Variants of a minibinder against a MarR family regulator

The target was a DNA-binding MarR family transcriptional regulator from Hyphomicrobiales.

Target sequence: MPTREEIVDIHTMCACSHTRMAARAVTRFYDEALRPSGLKGTQFILLAAIEAGEAASITDLADLIDLERTTLVRNLQLLRKEGLVAPEKGPHGRRKPTLTDKGRAALDGALPLWRLAQTEMEGRLGFGSWQVTRRRLGELRKAVG

Starting 70-residue minibinder: MSEAERLEEEVERLLRELAESGYPKAEHVAKIFEKFLRHKRETGPSEEYLVVVLKVFIKFIKRKLEEVRQ

The predicted pose of the binder on its target:
Amino acid sequence: MPTREEIVDIHTMCACSHTRMAARAVTRFYDEALRPSGLKGTQFILLAAIEAGEAASITDLADLIDLERTTLVRNLQLLRKEGLVAPEKGPHGRRKPTLTDKGRAALDGALPLWRLAQTEMEGRLGFGSWQVTRRRLGELRKAVG
Amino acid sequence: MSEAERLEEEVERLLRELAESGYPKAEHVAKIFEKFLRHKRETGPSEEYLVVVLKVFIKFIKRKLEEVRQ
């Protein structure tokens, strides 16, 4: 049975807890900023990653944005239903996803909202601090990956 | 003059105030707005969408002006 002090230390020092709390806070912030576009932050990132064209398959896309495959498939299905991503075609359904014209318009329309949100977040954190934080998060992912 | 056109003029006025205020990212915000205007001209989005986004710019800039003037 852990002591009270050990329990406090877990809550204070746990990297898993801290990163999850930060992710939830950041997710809420970007979802609210993007609300006028109708896109959630995850959908915006997906549309951007698809438009960049660097992923050759759904598997590559999941790796590129570090999203669980089942979550990615669900998000893609929603975007297809909304007409933002082209219908899946091909013998195995493993084709590179592409944006429709409507999807490109949605991405372009959301971009100014995202840019303002990014500027606001960087200012709240302290201009320059986001680059340091981003680097540290990358180091953490590499260390435990 | 449409509501979007009036709001666009308001954003332009507020951006000039922001530039004069010393807010460190004033030029960056102005560039974001220039890209938005280019998108508007190229795609012709709805009046309703334009009004919503222009109001976001106005709220953002007014908040930054208040912060700088404190």

All structures and changes in binding were predicted computationally, and none was confirmed by measurement.

In round 1, the predicted effect of Y49F on binding was favorable. The starting design could not be placed reliably on the target, whereas the variant docked with Phe49, on binder helix 3, against target Gly109. Removing the hydroxyl probably suited the ring to the shallow surface that a glycine leaves on a helix. The variant became the parent, the design on which further edits were made.

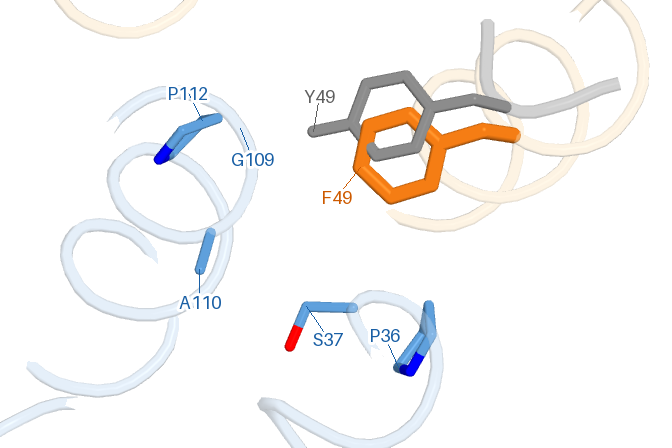
Y49F near target Pro36, Ser37 and Gly109, with the old side chain in gray, the new one in orange and target residues in blue. Only one of the repeated predictions is pictured each time, with dashes for its possible hydrogen bonds; the text goes by what most predictions agree on, which may be fewer bonds.

In round 2, V53T gave a stronger predicted binder than the parent. Val53 on binder helix 3 had rested against target Leu113, while the similarly sized but polar Thr53 only grazed Leu113 and Pro36. Elsewhere, binder His39 gained hydrogen bonds to target Asp108 and the Gly109 backbone, which may have outweighed binder Glu42 moving near the like-charged Asp108. The edit was kept.

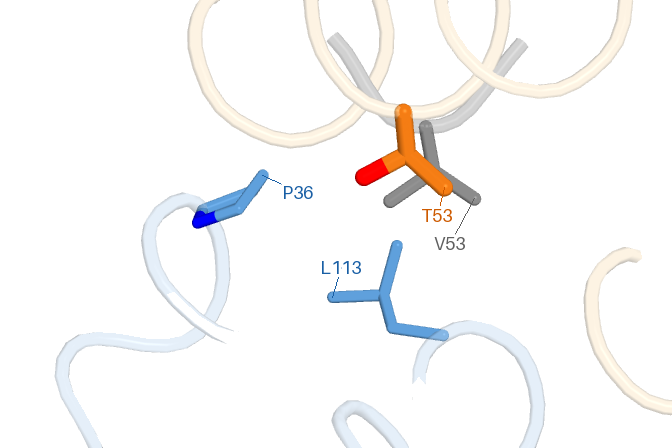
V53T beside target Pro36 and Leu113.

The computed affinity of K64H, in round 3, came out far behind the parent's. Lys64 on binder helix 3 had formed a salt bridge with target Glu120, and the variant had no dependable binding pose. Histidine, shorter and mostly uncharged, probably could not replace that pairing.

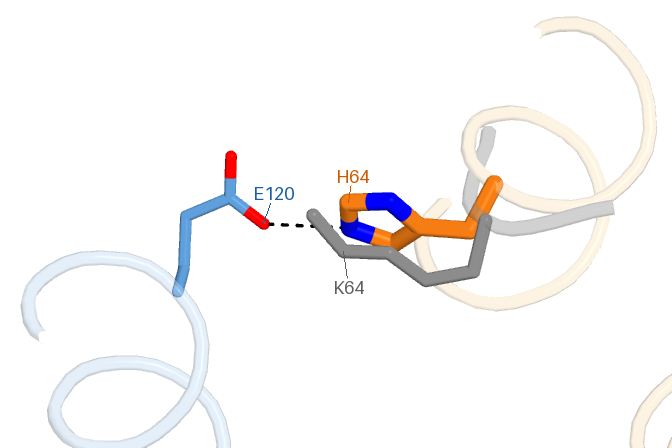
K64H beside target Glu120.

Round 4 gave reason to expect that V52I made binding weaker. Both valine and isoleucine at this helix 3 position lay against target Pro36, so the contacts did not explain the cost of the extra carbon. The parent was retained.

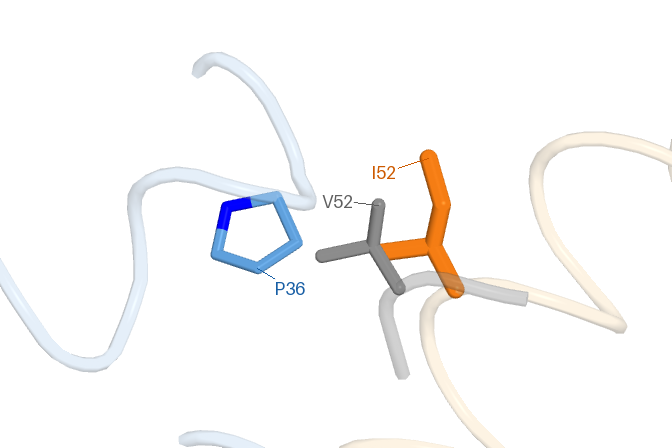
V52I next to target Pro36.

In round 5, K25V was expected to weaken the complex. Lys25, in a binder loop, had lain along target Thr119 and Phe127, but the shorter valine reached only Phe127. That loss apparently mattered more than relief from a like-charge approach between binder Arg63 and target Arg124.

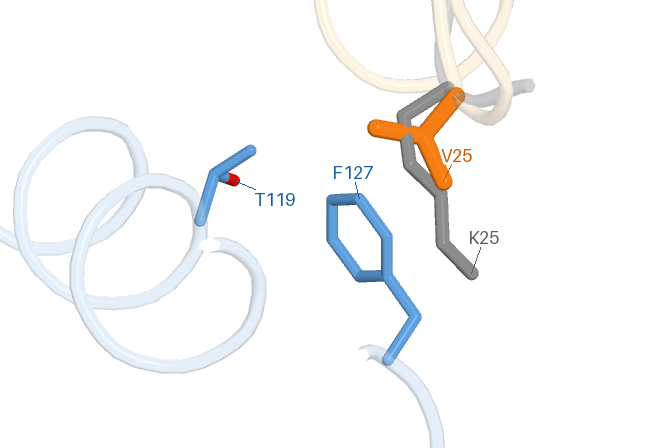
K25V with target Thr119 and Phe127.

Round 6 introduced T43H+V68A, whose predicted effect was strongly favorable. His43 on binder helix 2 sat against target Ala105, as threonine had, and neither valine nor alanine at position 68 on helix 3 made a lasting target contact. The imidazole ring may have covered the small alanine better, and alanine generally favors helices more than valine does, but neither edit was tested alone. Both were carried forward.

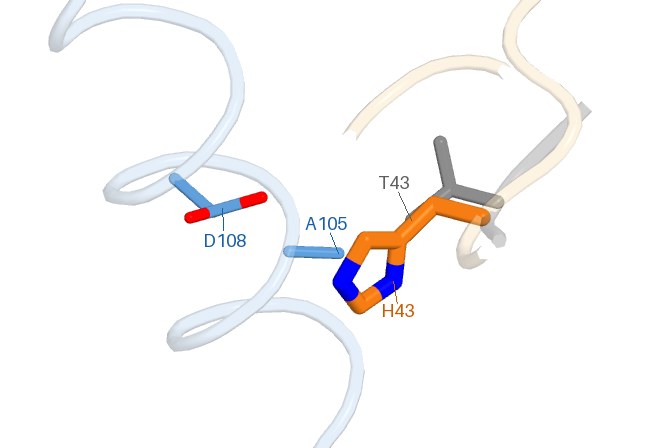
T43H near target Ala105 and Asp108.

In round 7, K35E gave a variant predicted to bind about as well as the parent. Lys35 on binder helix 2 had been close to the like-charged target Arg115, whereas Glu35 leaned on that arginine and formed a salt bridge with it. The cost of stripping water from the charges may have offset their attraction. The edit was not kept.

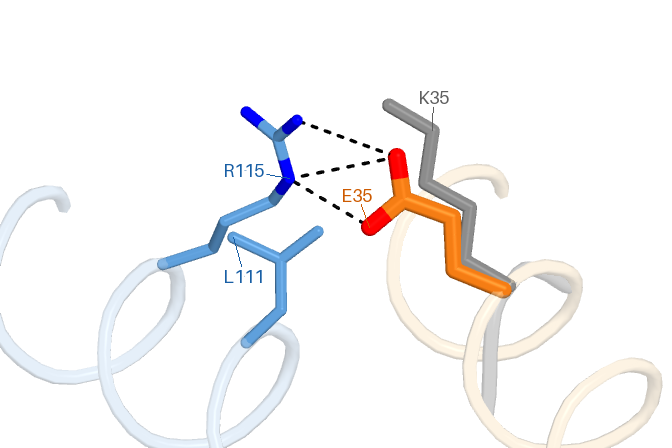
K35E with target Leu111 and Arg115.

The modelled affinity of I32E+H39N, in round 8, fell far behind the parent's, and the variant found no reliable placement. On binder helix 2, Ile32 had nestled among target Pro112, Arg115 and Leu116, and His39 had hydrogen-bonded to Asp108 and the Gly109 backbone. A charge in a largely nonpolar patch, disrupted hydrogen bonding or both could have been responsible.

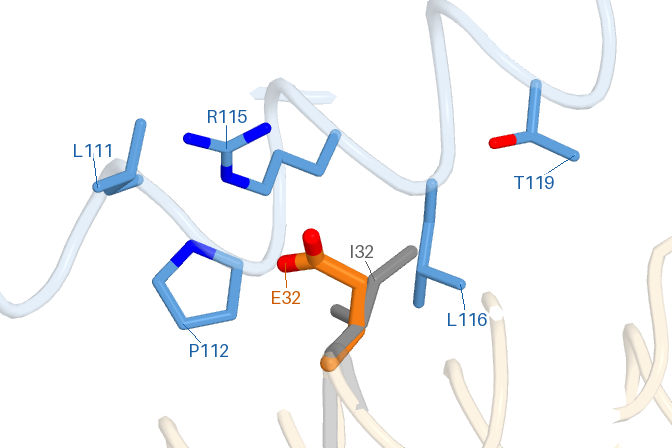
I32E laid onto the parent's pose, near target Pro112, Arg115 and Leu116.

In round 9, there was reason to expect much weaker binding from K25Y. The tyrosine still met target Phe127 but missed Thr119, and neighboring binder Pro24 lost its contact with Phe127, suggesting that the bulky ring displaced the loop. Binder Lys35 left target Arg115 for a salt bridge with Asp108, which evidently did not compensate.

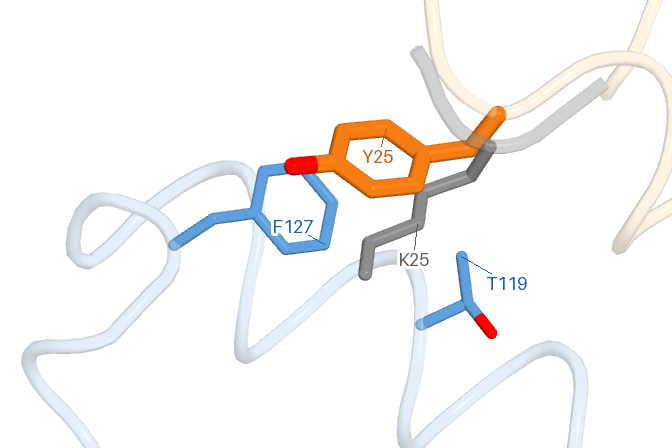
K25Y with target Thr119 and Phe127.

F49E+T53R, in round 10, was expected to weaken the complex greatly. Binder Phe49 had covered target Pro36 and Gly109, whereas Glu49 made no persistent contact. Binder Arg53 exchanged threonine's packing against target Leu113 for a hydrogen bond to the Gly109 backbone. Charged side chains seemed poorly suited to this nonpolar patch, although the two effects could not be separated.

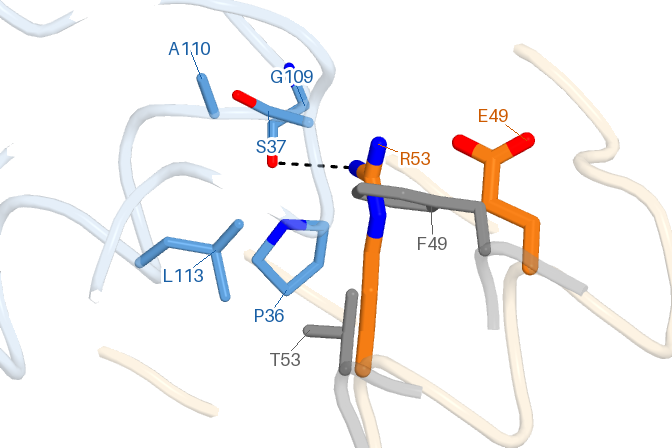
F49E+T53R near target Pro36, Gly109 and Leu113.

In round 11, the predicted effect of H43Y was strongly unfavorable. Binder His43 had rested on target Ala105, and with tyrosine there the binder could no longer be positioned with confidence. The larger ring may not have fitted where threonine and histidine had.

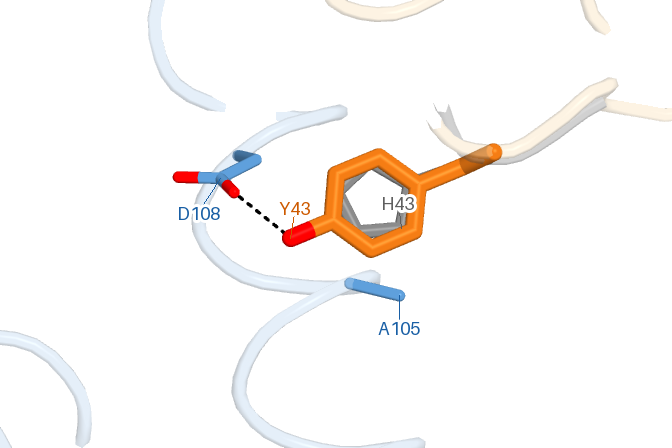
H43Y near target Ala105 and Asp108.

Round 12 tested K35Y+V56N, which gave a weaker predicted binder than the parent. Binder Tyr35 removed the like-charge approach to target Arg115, hydrogen-bonded to Asp108 and lay against Asp108, Leu111 and Pro112. On binder helix 3, however, Val56 had packed against target Leu113, while Asn56 only brushed Ala33, Pro36 and Leu113. Losing that nonpolar contact may have outweighed the tyrosine's gains, though neither edit was isolated.

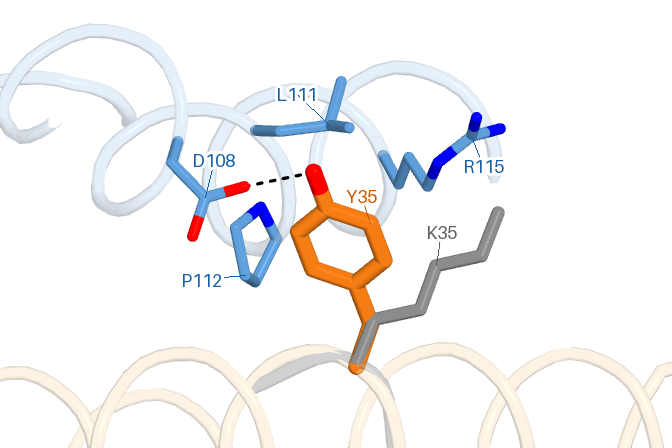
K35Y among target Asp108, Leu111, Pro112 and Arg115.

The computed affinity of V52D, in round 13, came out ahead of the parent's. Binder Asp52 touched target Pro36 just as valine had, and binder Phe49 gained contact with target Ser37. Since isoleucine had fared worse here, the position may be a partly exposed rim site where a short polar side chain lets Phe49 settle more closely. The edit was carried forward.

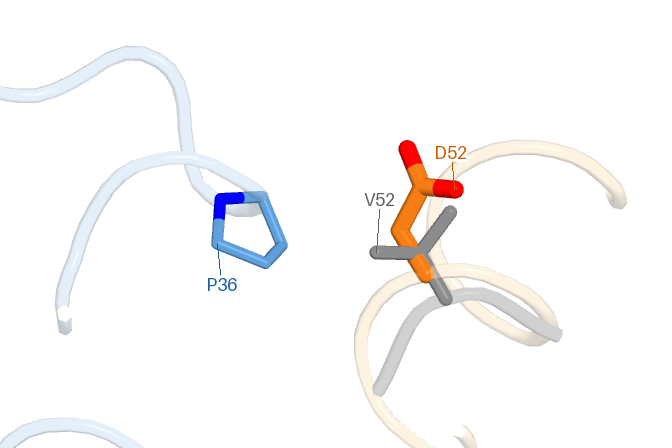
V52D next to target Pro36.

Round 14 gave reason to expect weaker binding from K25R+V56A. Binder Arg25 kept the positive charge and the contact with target Phe127 but, like valine and tyrosine, missed Thr119. Binder Ala56 only skimmed target Leu113 and Leu116, where valine had sat firmly on Leu113. Either loss of packing could have contributed.

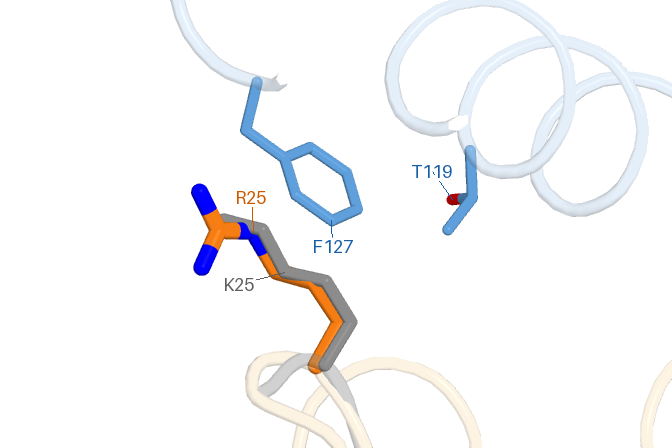
K25R with target Thr119 and Phe127.

In round 15, F60L was expected to weaken the complex substantially. Phe60 on binder helix 3 had spanned target Leu116, Thr119 and Glu120, while leucine reached only Leu116. Nonpolar character alone was apparently insufficient without the breadth of the aromatic ring.

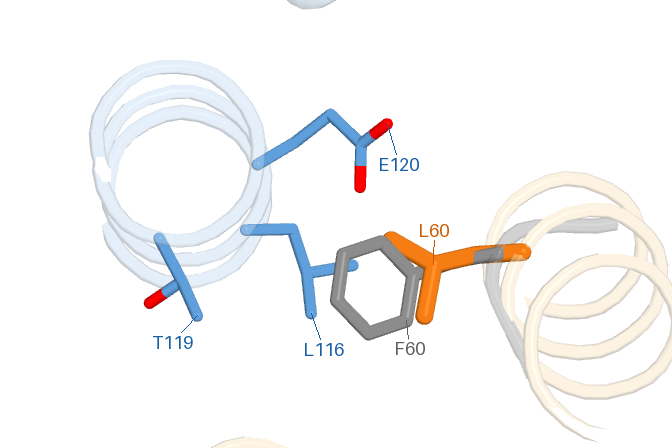
F60L beside target Leu116, Thr119 and Glu120.

Round 16 tested H39N alone, and its predicted effect was strongly unfavorable. Binder His39 had both packed against and hydrogen-bonded to target Asp108 and Gly109. Asn39 touched Asp108 and bonded to its backbone but lost Gly109, and a new hydrogen bond from binder His43 to Asp108 did not make up the difference. This edit could therefore have accounted for round 8, leaving the effect of I32E unresolved.

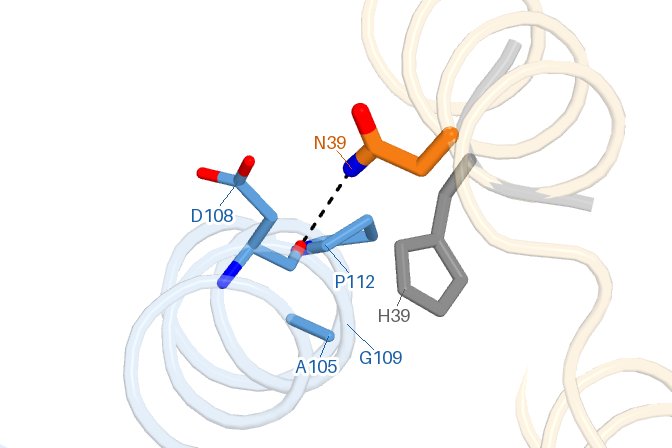
H39N near target Asp108 and Gly109.

In round 17, F36G+F57Y gave a far weaker predicted binder than the parent, with no trustworthy pose. Phe36 on binder helix 2 had covered target Pro112, and Phe57 on helix 3 had met Leu116. Glycine removed a ring and may have loosened its helix, while tyrosine added a hydroxyl at a nonpolar contact. The share of each edit was unknown.

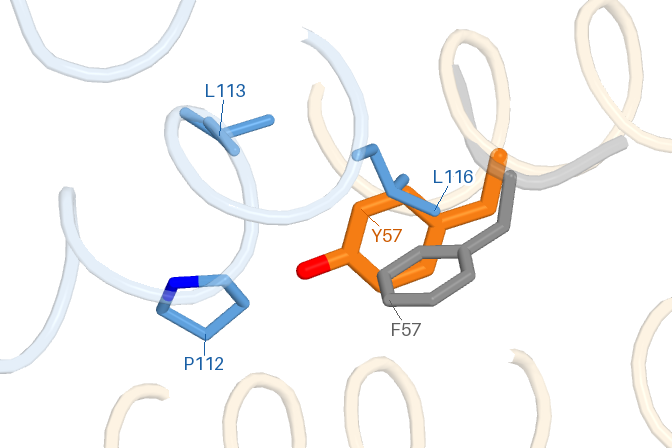
F57Y laid onto the parent's pose, near target Pro112, Leu113 and Leu116.

The modelled affinity of H39Y, in round 18, came out far behind the parent's. Binder Tyr39 still lay against target Asp108 and Gly109 and also reached Ala105, bonding to its backbone, but histidine's hydrogen bonds were gone. Together with H39N, this suggested that the particular bonding geometry of the imidazole mattered more than the surface covered.

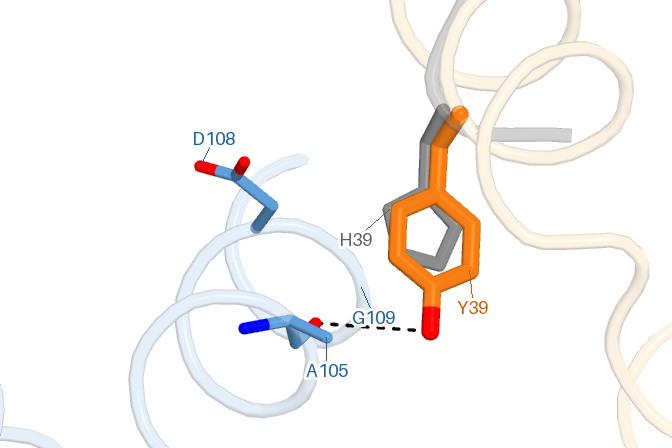
H39Y with target Ala105, Asp108 and Gly109.

In round 19, F60R was expected to weaken the complex greatly. Binder Phe60 had stretched across target Leu116, Thr119 and Glu120, and the arginine variant could not be docked with confidence. Although arginine might in principle have paired with Glu120, a flexible charged chain was probably a poor substitute for the ring beside Leu116.

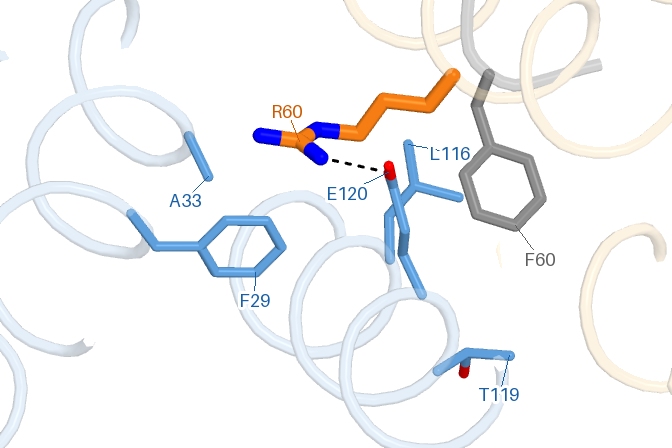
F60R near target Leu116, Thr119 and Glu120.

The best design overall was the round 13 variant, carrying T43H+Y49F+V52D+V53T+V68A. It had a confidently modelled interface and was predicted to bind far better than the starting design.

Final sequence: MSEAERLEEEVERLLRELAESGYPKAEHVAKIFEKFLRHKREHGPSEEFLVDTLKVFIKFIKRKLEEARQ

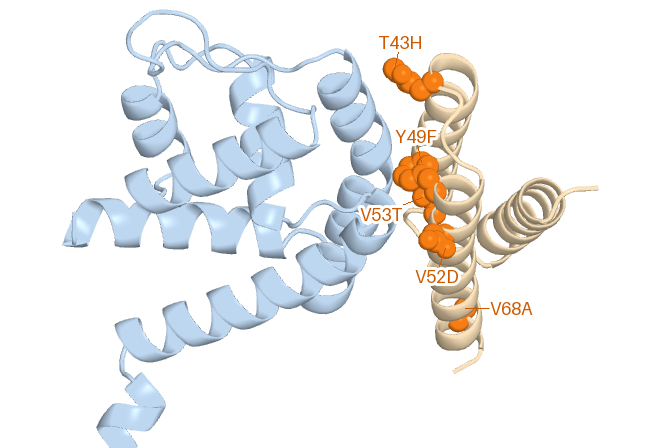
The final complex, with the target in pale blue, the binder in pale orange and side chains that differ from the start as orange spheres.

Overall, the predictions favored a binder that laid helices 2 and 3 along the target's helical surface from Ala105 to Glu120, with nonpolar side chains at the center. Binder Phe60 covered target Leu116, Thr119 and Glu120, and binder Phe49 covered Pro36, Ser37 and Gly109. Binder Ile32, Phe36, Val56 and Phe57 filled in around target Pro112, Leu113 and Leu116, although these were altered only in paired edits.

Around that center, the predictions favored histidine at binder position 39 for hydrogen bonds to target Asp108 and Gly109, lysine at 64 for the salt bridge with Glu120, and lysine at 25 to reach both Thr119 and Phe127. They also favored small polar residues at binder positions 52 and 53, and histidine at 43 in combination with Ala68. They gave no reward for charge pairing at position 35. The changes they argued against were tyrosine at 25, 39, 43 or 49, asparagine at 39, shorter side chains at 25 or 64, isoleucine at 52, loss of the ring at 60 and, less certainly, new charges at 49 and 53 or reduced packing at 56.